User: I have two sequences, numbered straight along each chain rather than by an antibody scheme.
The target, a NapD protein from Planctomycetota: MPTSGLVITFESEISDRDELLRLLRADPMITVGVVQDNKCAIVLESDSKQQDREYWEWIRSLAGVADLQVAFIGFEEGPESEPPA
The starting binder, a nanobody: QVQLVESGGGSVQAGGSLRLSCAASGSTSSIYAMAWFRQAPGKGREGVAVIYGGRTYYDAVKGRFTISQDNAKNTLYLQMNSLKPEDTAMYYCAAKIGPSGRLDSLTEEDIDYWGQGTQVTVSS

The two are predicted to dock like this:
Amino acid sequence: MPTSGLVITFESEISDRDELLRLLRADPMITVGVVQDNKCAIVLESDSKQQDREYWEWIRSLAGVADLQVAFIGFEEGPESEPPA
Amino acid sequence: QVQLVESGGGSVQAGGSLRLSCAASGSTSSIYAMAWFRQAPGKGREGVAVIYGGRTYYDAVKGRFTISQDNAKNTLYLQMNSLKPEDTAMYYCAAKIGPSGRLDSLTEEDIDYWGQGTQVTVSS
């Protein structure tokens, strides 16, 4: 199962950020990490490479998201040592 | 927040057809997939069909029903042909936020937003 470390950059609008964070925190495959300034780190643990792509596309499409950068990708062995929440 | 409003339900004789519509509004950019569920009297809600990206992932009624979307993805349709009395149910538009889970095994617990439902009654 793939594990991705992602960095979301929010648009400057403040009113949408809390809704976006609530939506991300509610997703069972996403762990929200550090939120600093207009950026948010997440760990995505999806069921497949295809689902990873679907999450990346979905996150990029959310109103209020300016950018999504992939910081790392691991497969099944979990190369990054972040524990599940 | 997402709002879903169904229309197109009604009464029809067995063998007839109906087309249901569902208008989505609000924060529609967060919608990952849309679906139709139905609930017959005395039963739980069951998934009928799911659509994501123009593909259908669950067509439980053996090709009699066809799910589709407008190009803008703001309107979901269910074309119901060759209706049978056992299709009598409240039909619900449903929206799923985020790609988690499997589209061929969605349950009502996987759904984030529901419409009010539209009644379909098929008489013999």
């Amino acid at each position: 199962m793939p594990t991705s470390g992602l960095v979301i950059t929010f648009e400057s609008e403040i009113s949408d950020r809390d809704e976006l964070l609530r939506l991300l925190r509610a997703d069972p495959m996403i762990t929200v990490g550090v939120v600093q300034d207009n950026k948010c780190a997440i760990v995505l643990e999806s069921d497949s490479k295809q689902q990873d792509r679907e999450y990346w596309e979905w996150i990029r499409s959310l109103a209020g998201v300016a950018d999504l950068q992939v910081a790392f990708i691991g497969f099944e062995e979990g190369p990054e040592s972040e524990p599940p929440a | 927040q997402v709002q879903l409003v169904e229309s197109g339900g009604g009464s029809v004789q067995a063998g007839g057809s109906l087309r249901l519509s569902c208008a989505a509004s609000g924060s529609t950019s967060s919608i990952y997939a849309m679906a139709w569920f139905r609930q017959a009297p005395g039963k739980g809600r069951e998934g009928v069909a799911v659509i994501y990206g123009g593909r259908t992932y669950y067509d439980a009624v053996k090709g009699r029903f066809t799910i589709s979307q407008d190009n803008a993805k703001n309107t979901l349709y269910l074309q119901m042909n060759s209706l049978k009395p056992e299709d009598t149910a409240m039909y619900y538009c449903a929206a799923k936020i985020g790609p988690s889970g499997r589209l061929d095994s969605l349950t009502e617990e996987d759904i984030d937003y529901w419409g009010q439902g539209t009644q379909v009654t098929v008489s013999s």
Where does the binder sit, and what holds it there?

Expert: NapD proteins are best known as chaperones for the nitrate reductase NapA. The site combines target helix residues, E19, R22, L23, Q51, E54, Y55, E57, W58 and S61, with loop residues D27, P28, M29, L62 and A63. It is therefore a greasy surface centred on W58, with acidic residues around it.

In the binder, CDR1 and CDR3 do most of the work. The S29 side chain hydrogen-bonds to the backbone of the target's A63, and the backbone of S30 bonds to W58. Y32 lies against E54 and W58 and also hydrogen-bonds to E54. In CDR3, I97 rests on L23 and W58, P99 sits among E54, Y55 and W58 while its backbone bonds to Q51, and S100 touches M29. All of this, structures and outcomes alike, is computed; nothing here has been measured.

User: Trial 1 is a single swap in CDR1, Y to W at position 32. What happens?

Expert: Y32 starts with its ring on the target's E54 and W58, plus a hydrogen bond to E54. The swap is predicted to be helpful, and W32 joins the running best. The new side chain still covers E54 and W58 but gives up the hydrogen bond. A likely reason is that tryptophan's larger aromatic surface is worth more here than that one polar contact.

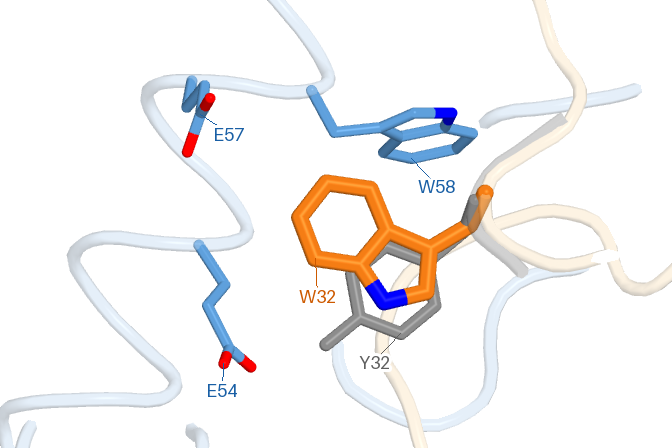
Y to W at position 32, with the old side chain in gray, the new one in orange and the target's E54, E57 and W58 in blue. Only one of the repeated predictions is pictured each time, with dashes for its possible hydrogen bonds; the text goes by what most predictions agree on, which may be fewer bonds.

User: Trial 2 pairs R to L at position 55, in CDR2, with I to Y at position 97, in CDR3. How does the pair do?

Expert: R55 is only marginally near the target's Q50, whereas I97 sits on L23. The pair brings a large predicted loss, so the running best is unchanged. The model no longer settles on a placement it trusts, which leaves no new contacts to read. Position 97 had more to lose, and tyrosine is bulkier and more polar than isoleucine, but the two swaps can't be separated.

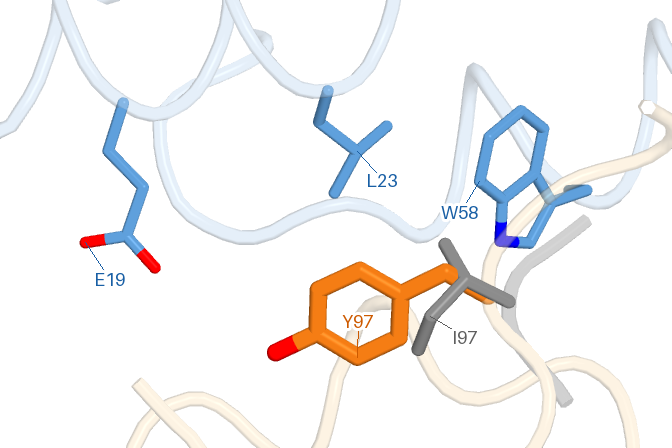
I to Y at position 97, laid onto the earlier design's pose, with the target's E19, L23 and W58.

User: Trial 3 puts H in place of G at position 98, also in CDR3. Is there room for it?

Expert: G98 has no side chain and only grazes the target's D27 and W58. With histidine there, the design ranks far worse in the prediction, and the running best keeps its glycine. No reliable pose comes back. The probable problem is size: a ring has to fit where there was almost nothing.

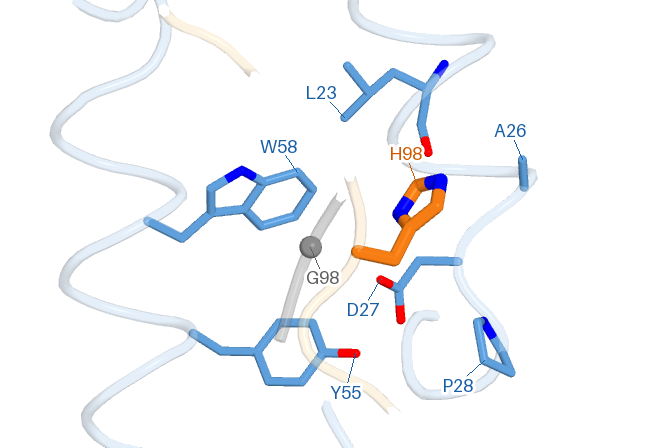
G to H at position 98, laid onto the earlier design's pose, with the target's L23, A26, D27, P28, Y55 and W58.

User: Trial 4 makes two swaps, S to G at position 30 and Y to H at position 52. What were those residues doing?

Expert: S30, in CDR1, bonds to the target's W58 through its backbone. Y52, in CDR2, hydrogen-bonds to E54. Together the swaps come out ahead in the prediction, and both are carried forward. G30 keeps the backbone bond, while H52 has no lasting contact with the target. A contact is lost and none is gained, so the contacts don't explain the improvement, and nothing shows which swap deserves the credit.

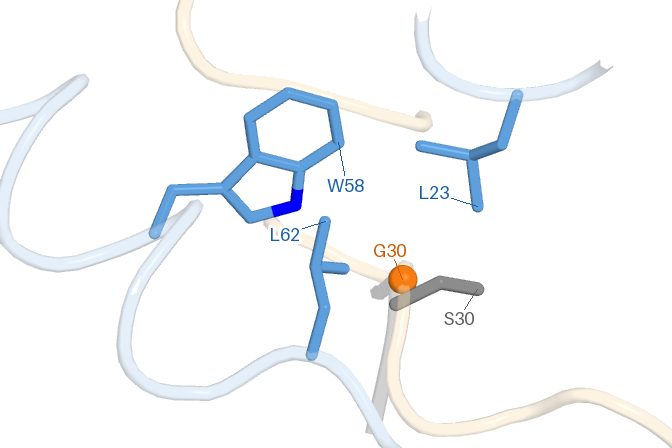
S to G at position 30, with the target's L23, W58 and L62.

User: Trial 5 is S to L at position 100, in CDR3. Would a greasier side chain help?

Expert: In the running best, S100 rests on the target's P28 and its backbone bonds to Y55. The modelled interface deteriorates badly with leucine, and S100 stays. L100 has only a faint contact with Q51, and S29 in CDR1 loses its hold on L62 and A63, including its hydrogen bond. The larger, greasy side chain probably doesn't fit where serine sat, and the damage reaches well beyond this position.

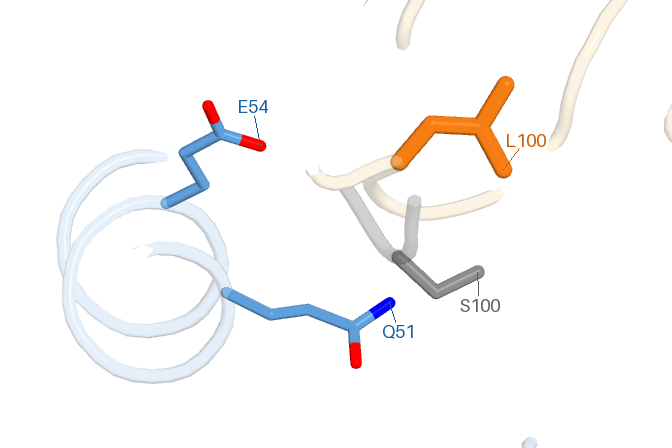
S to L at position 100, with the old binder laid onto the new pose and the target's Q51 and E54.

User: Trial 6 tries R at that same position, S to R at 100. It is larger still, and charged.

Expert: The contacts at stake are the same, P28 and the backbone bond to Y55. This swap is predicted to be harmless: it ranks about level with the running best, which stays as it was. R100 keeps both contacts and adds M29, and G101's backbone gains a bond to Q51, while S29 loses L62. Size alone therefore doesn't decide this position. Keeping the P28 and Y55 contacts may matter more.

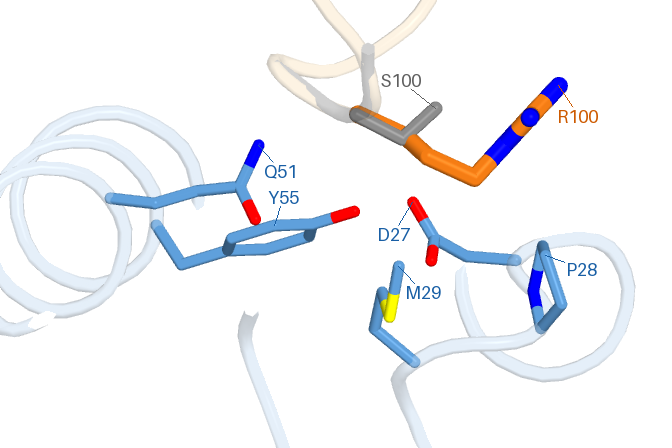
S to R at position 100, with the target's D27, P28, M29, Q51 and Y55.

User: Trial 7 changes two neighbours, P to M at position 99 and S to Y at position 100. What is at risk?

Expert: Quite a lot. P99 sits among the target's E54, Y55 and W58, with a backbone bond to Q51, and S100 holds P28 and Y55. The prediction is a large loss, and neither swap is kept. The model gives no dependable placement for the pair. Two side chains that both make contact were replaced by bulkier ones, which may be the trouble, but this trial can't say which matters more.

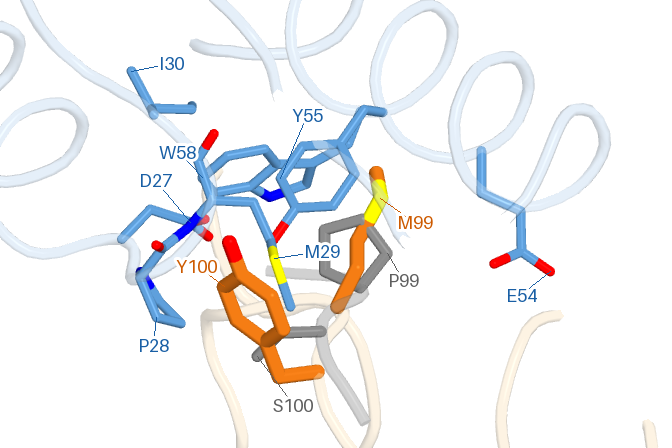
P to M at position 99 and S to Y at position 100, laid onto the earlier design's pose, with the target's D27, P28, M29, I30, E54, Y55 and W58.

User: Trial 8 goes back to CDR1, with S to E at position 29. Does a longer, acidic side chain still reach A63?

Expert: S29 touches the target's L62 and A63, and its side chain hydrogen-bonds to A63's backbone. The swap ranks worse in the prediction, so S29 remains. E29 merely skims S61 and A63, and the hydrogen bond is gone. G101's backbone picks up a bond to Q51, but that doesn't make up for it. Glutamate is probably too large and too charged for serine's snug spot.

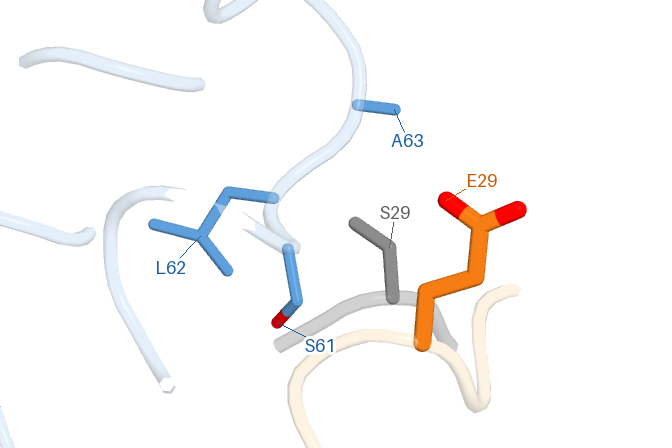
S to E at position 29, with the target's S61, L62 and A63.

User: Trial 9 swaps G to S at position 30 and W to Y at position 32, which restores the starting residues at both. Is anything recovered?

Expert: G30 offers its backbone bond to the target's W58, and W32 now covers E54, E57 and W58. The pair comes out behind in the prediction, and G30 and W32 stay. S30 keeps the backbone bond, and Y32 regains its hydrogen bond to E54 but loses E57. That fits trial 1, where the broader ring also did better than the extra hydrogen bond, though S30 may share the blame.

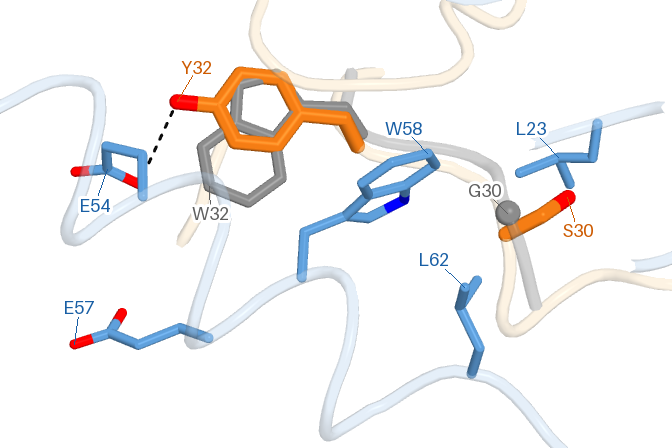
W to Y at position 32 and G to S at position 30, with the target's L23, E54, E57, W58 and L62.

User: Trial 10 combines S to A at position 27 with S to T at position 100. Threonine is close to serine, so is it a safe change?

Expert: S27 has only a slight contact with the target's E19, while S100 holds P28 and Y55. The outcome is a predicted loss, and both serines stay. A27 touches nothing steadily, and T100 is left with weak contacts to Q51 and Y55. The weakened hold at position 100 is the more visible change, in keeping with trials 5 and 6, but the swaps weren't tested apart.

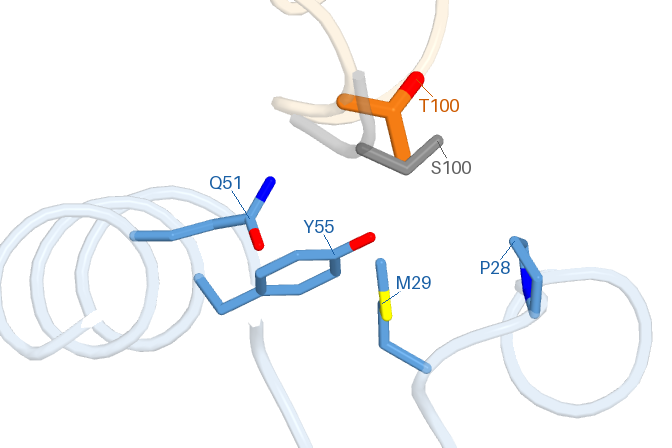
S to T at position 100, with the target's P28, M29, Q51 and Y55.

User: Trial 11 pairs W to R at position 32 with G to Y at position 101. Shouldn't a positive charge like E54 and E57?

Expert: On charge alone, it might. W32 covers those two glutamates and W58, and G101 lies near Q51 with little contact. Yet the pair is predicted to be very harmful, and the running best doesn't change. No trustworthy pose emerges. Arginine lacks tryptophan's aromatic surface, a plausible cause, but the bulky Y101 arrived with it and could be just as responsible.

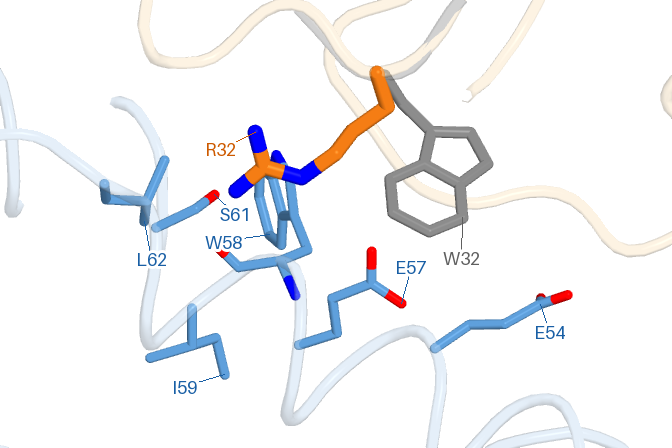
W to R at position 32, laid onto the earlier design's pose, with the target's E54, E57, W58, I59, S61 and L62.

User: Trial 12 tests position 32 alone, W to L. Is a greasy side chain enough?

Expert: W32's contacts are E54, E57 and W58. With leucine the modelled interface deteriorates sharply, and W32 stays. L32 still meets W58 but loses both glutamates, and S29 loses L62. Being greasy seems not to be enough; leucine is smaller and has no aromatic ring to cover the same area.

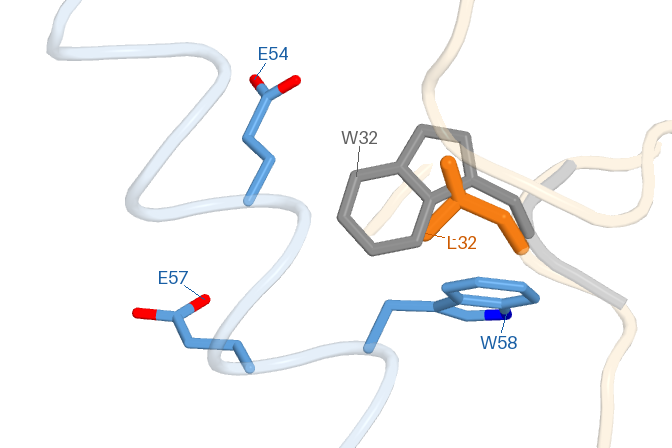
W to L at position 32, with the target's E54, E57 and W58.

User: Trial 13 is G to L at position 30. Could a side chain there find something to hold?

Expert: G30 contributes just its backbone bond to the target's W58. L30 keeps that bond and does find something, the target's L23. Even so, the swap ranks worse in the prediction, and G30 is retained. Meanwhile S100 loses its contact with P28. The added bulk may disturb the fit elsewhere by more than the new contact is worth.

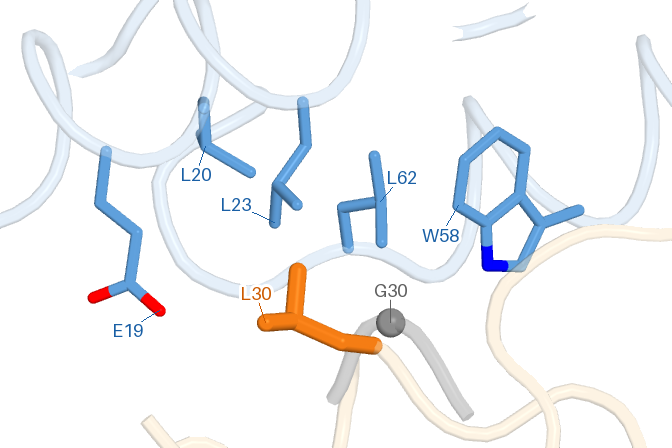
G to L at position 30, with the target's E19, L20, L23, W58 and L62.

User: Trial 14 makes two swaps, S to F at position 27 and P to I at position 99. What does it put at stake?

Expert: S27 is a minor neighbour of the target's E19. P99 is central, touching E54, Y55 and W58, with its backbone bonded to Q51. A large predicted loss follows, and the running best keeps S27 and P99. The model can't place the altered binder with confidence. Isoleucine is greasy too, so losing greasiness at 99 is an unlikely cause, and F27 may have contributed.

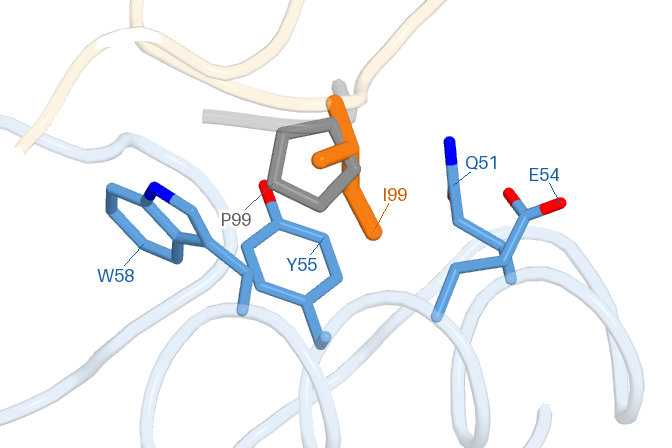
P to I at position 99, with the target's Q51, E54, Y55 and W58.

User: Trial 15 is W to M at position 32. Methionine is long and flexible, so can it cover the same ground?

Expert: The ground is again E54, E57 and W58. It ranks far worse in the prediction, and W32 holds its place. M32 reaches only W58, just as L32 did, and misses both glutamates. The shared shortcoming is probably the missing broad aromatic surface.

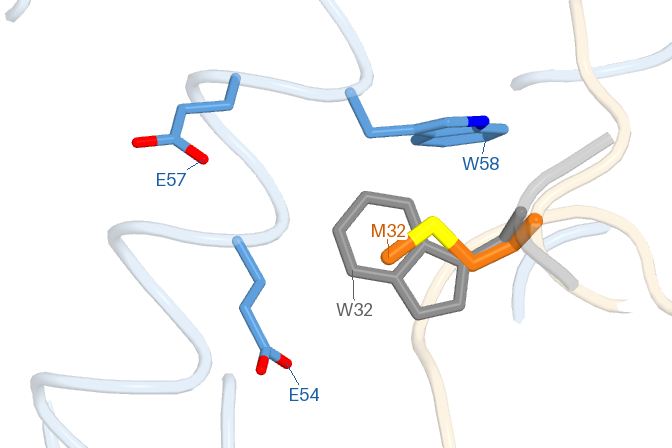
W to M at position 32, with the target's E54, E57 and W58.

User: Trial 16 is G to F at position 30. If aromatic rings do well at 32, what about here?

Expert: G30 still has only its backbone bond to W58. F30 keeps it and gains a whole set of target contacts: E19, L20, L23 and L62. Despite that, the swap is predicted to be harmful, and glycine stays. As with L30, extra contacts don't bring a better ranking, perhaps because the bulk costs more than it gives.

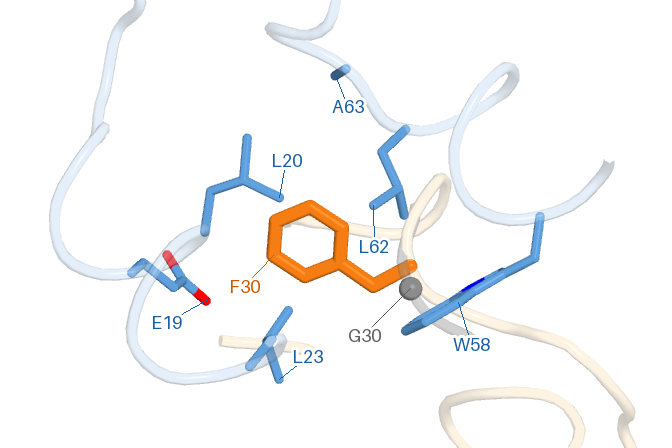
G to F at position 30, with the target's E19, L20, L23, W58, L62 and A63.

User: Trial 17 is G to I at position 101. What can that change?

Expert: G101 is no more than a loose neighbour of the target's Q51. The modelled interface improves, and I101 joins the running best. I101 itself touches Q51 as lightly as glycine did. Nearby, S100's backbone gains a bond to Q51, while S29 loses L62. The new bond may help, but with so little direct contact the cause remains uncertain.

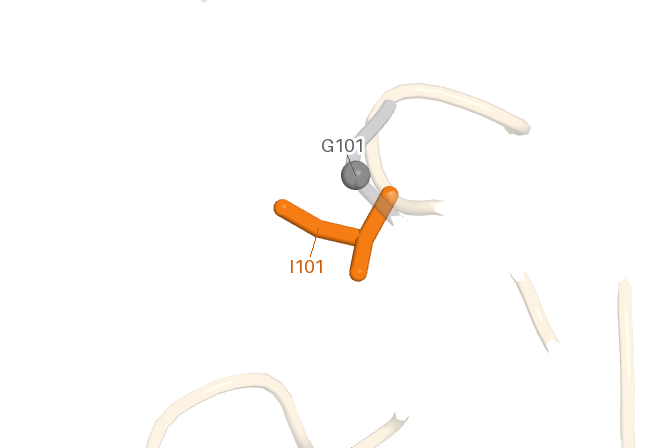
G to I at position 101, where no target residue is close enough to be drawn.

User: Trial 18 is P to D at position 99, with no other swap. How does it compare?

Expert: P99 has the same central role, among E54, Y55 and W58 and bonded to Q51 through its backbone. The prediction is a large loss, and P99 stays. No credible pose is found for D99. A negative charge close to the target's E54 is a likely handicap, though charge can't explain the losses with M99 and I99, each of which came with a partner.

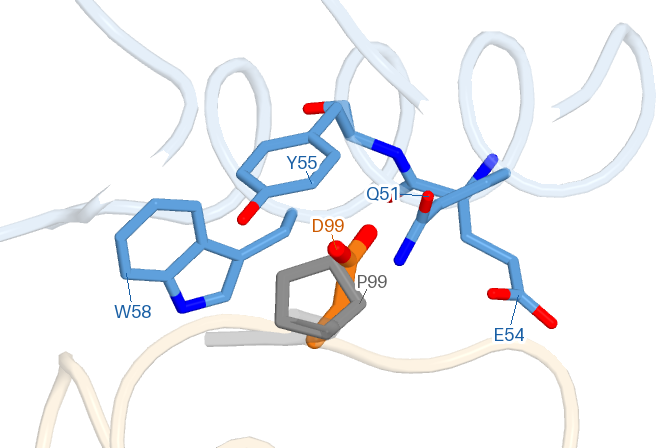
P to D at position 99, laid onto the earlier design's pose, with the target's Q51, E54, Y55 and W58.

User: Which design is the best overall, then?

Expert: It is the one from trial 17, carrying S30G, Y32W, Y52H and G101I. It is predicted to rank far better than the start, with a confidently modelled interface.
The best design: QVQLVESGGGSVQAGGSLRLSCAASGSTSGIWAMAWFRQAPGKGREGVAVIHGGRTYYDAVKGRFTISQDNAKNTLYLQMNSLKPEDTAMYYCAAKIGPSIRLDSLTEEDIDYWGQGTQVTVSS

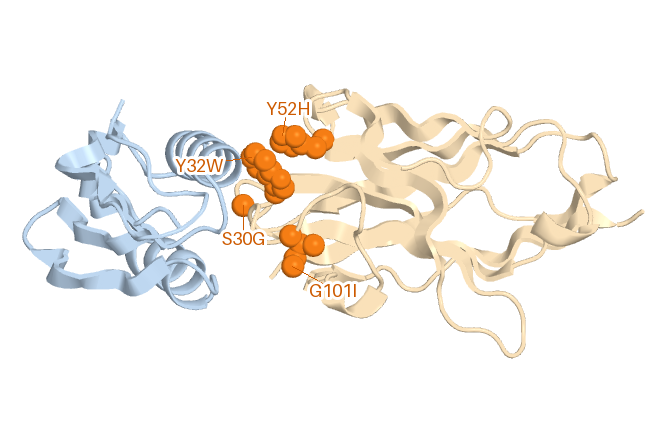
The whole complex, with the target in pale blue, the binder in pale orange and the side chains that differ from the start as orange spheres.

User: What does this target want from a binder?

Expert: The predictions favor a broad aromatic side chain at position 32, lying over the target's E54, E57 and W58. Tryptophan ranks above tyrosine, and leucine and methionine fall far behind. Arginine also failed, but only alongside Y101.

At position 30 they favor glycine, whose backbone bonds to W58. Leucine and phenylalanine gain contacts yet rank worse, so a longer contact list is no guarantee. Glycine's edge over serine is less certain, because those two were only compared alongside other swaps.

Position 29 favors a small polar side chain that can hydrogen-bond to A63's backbone; glutamate loses that bond. In CDR3, proline is the safest choice at 99: aspartate fails on its own, and methionine and isoleucine fail in company. Position 98 favors glycine over histidine. Position 100 does well with serine or arginine, which keep P28 and the backbone bond to Y55, and poorly with leucine. Threonine and tyrosine look doubtful there, though neither was tried alone.

Isoleucine at 101 helps for reasons the contacts only hint at, and the value of H52 was never isolated. What to avoid, then, is bulk at 30 and 98, acid at 29 and 99, and any swap at 32 that gives up the aromatic ring.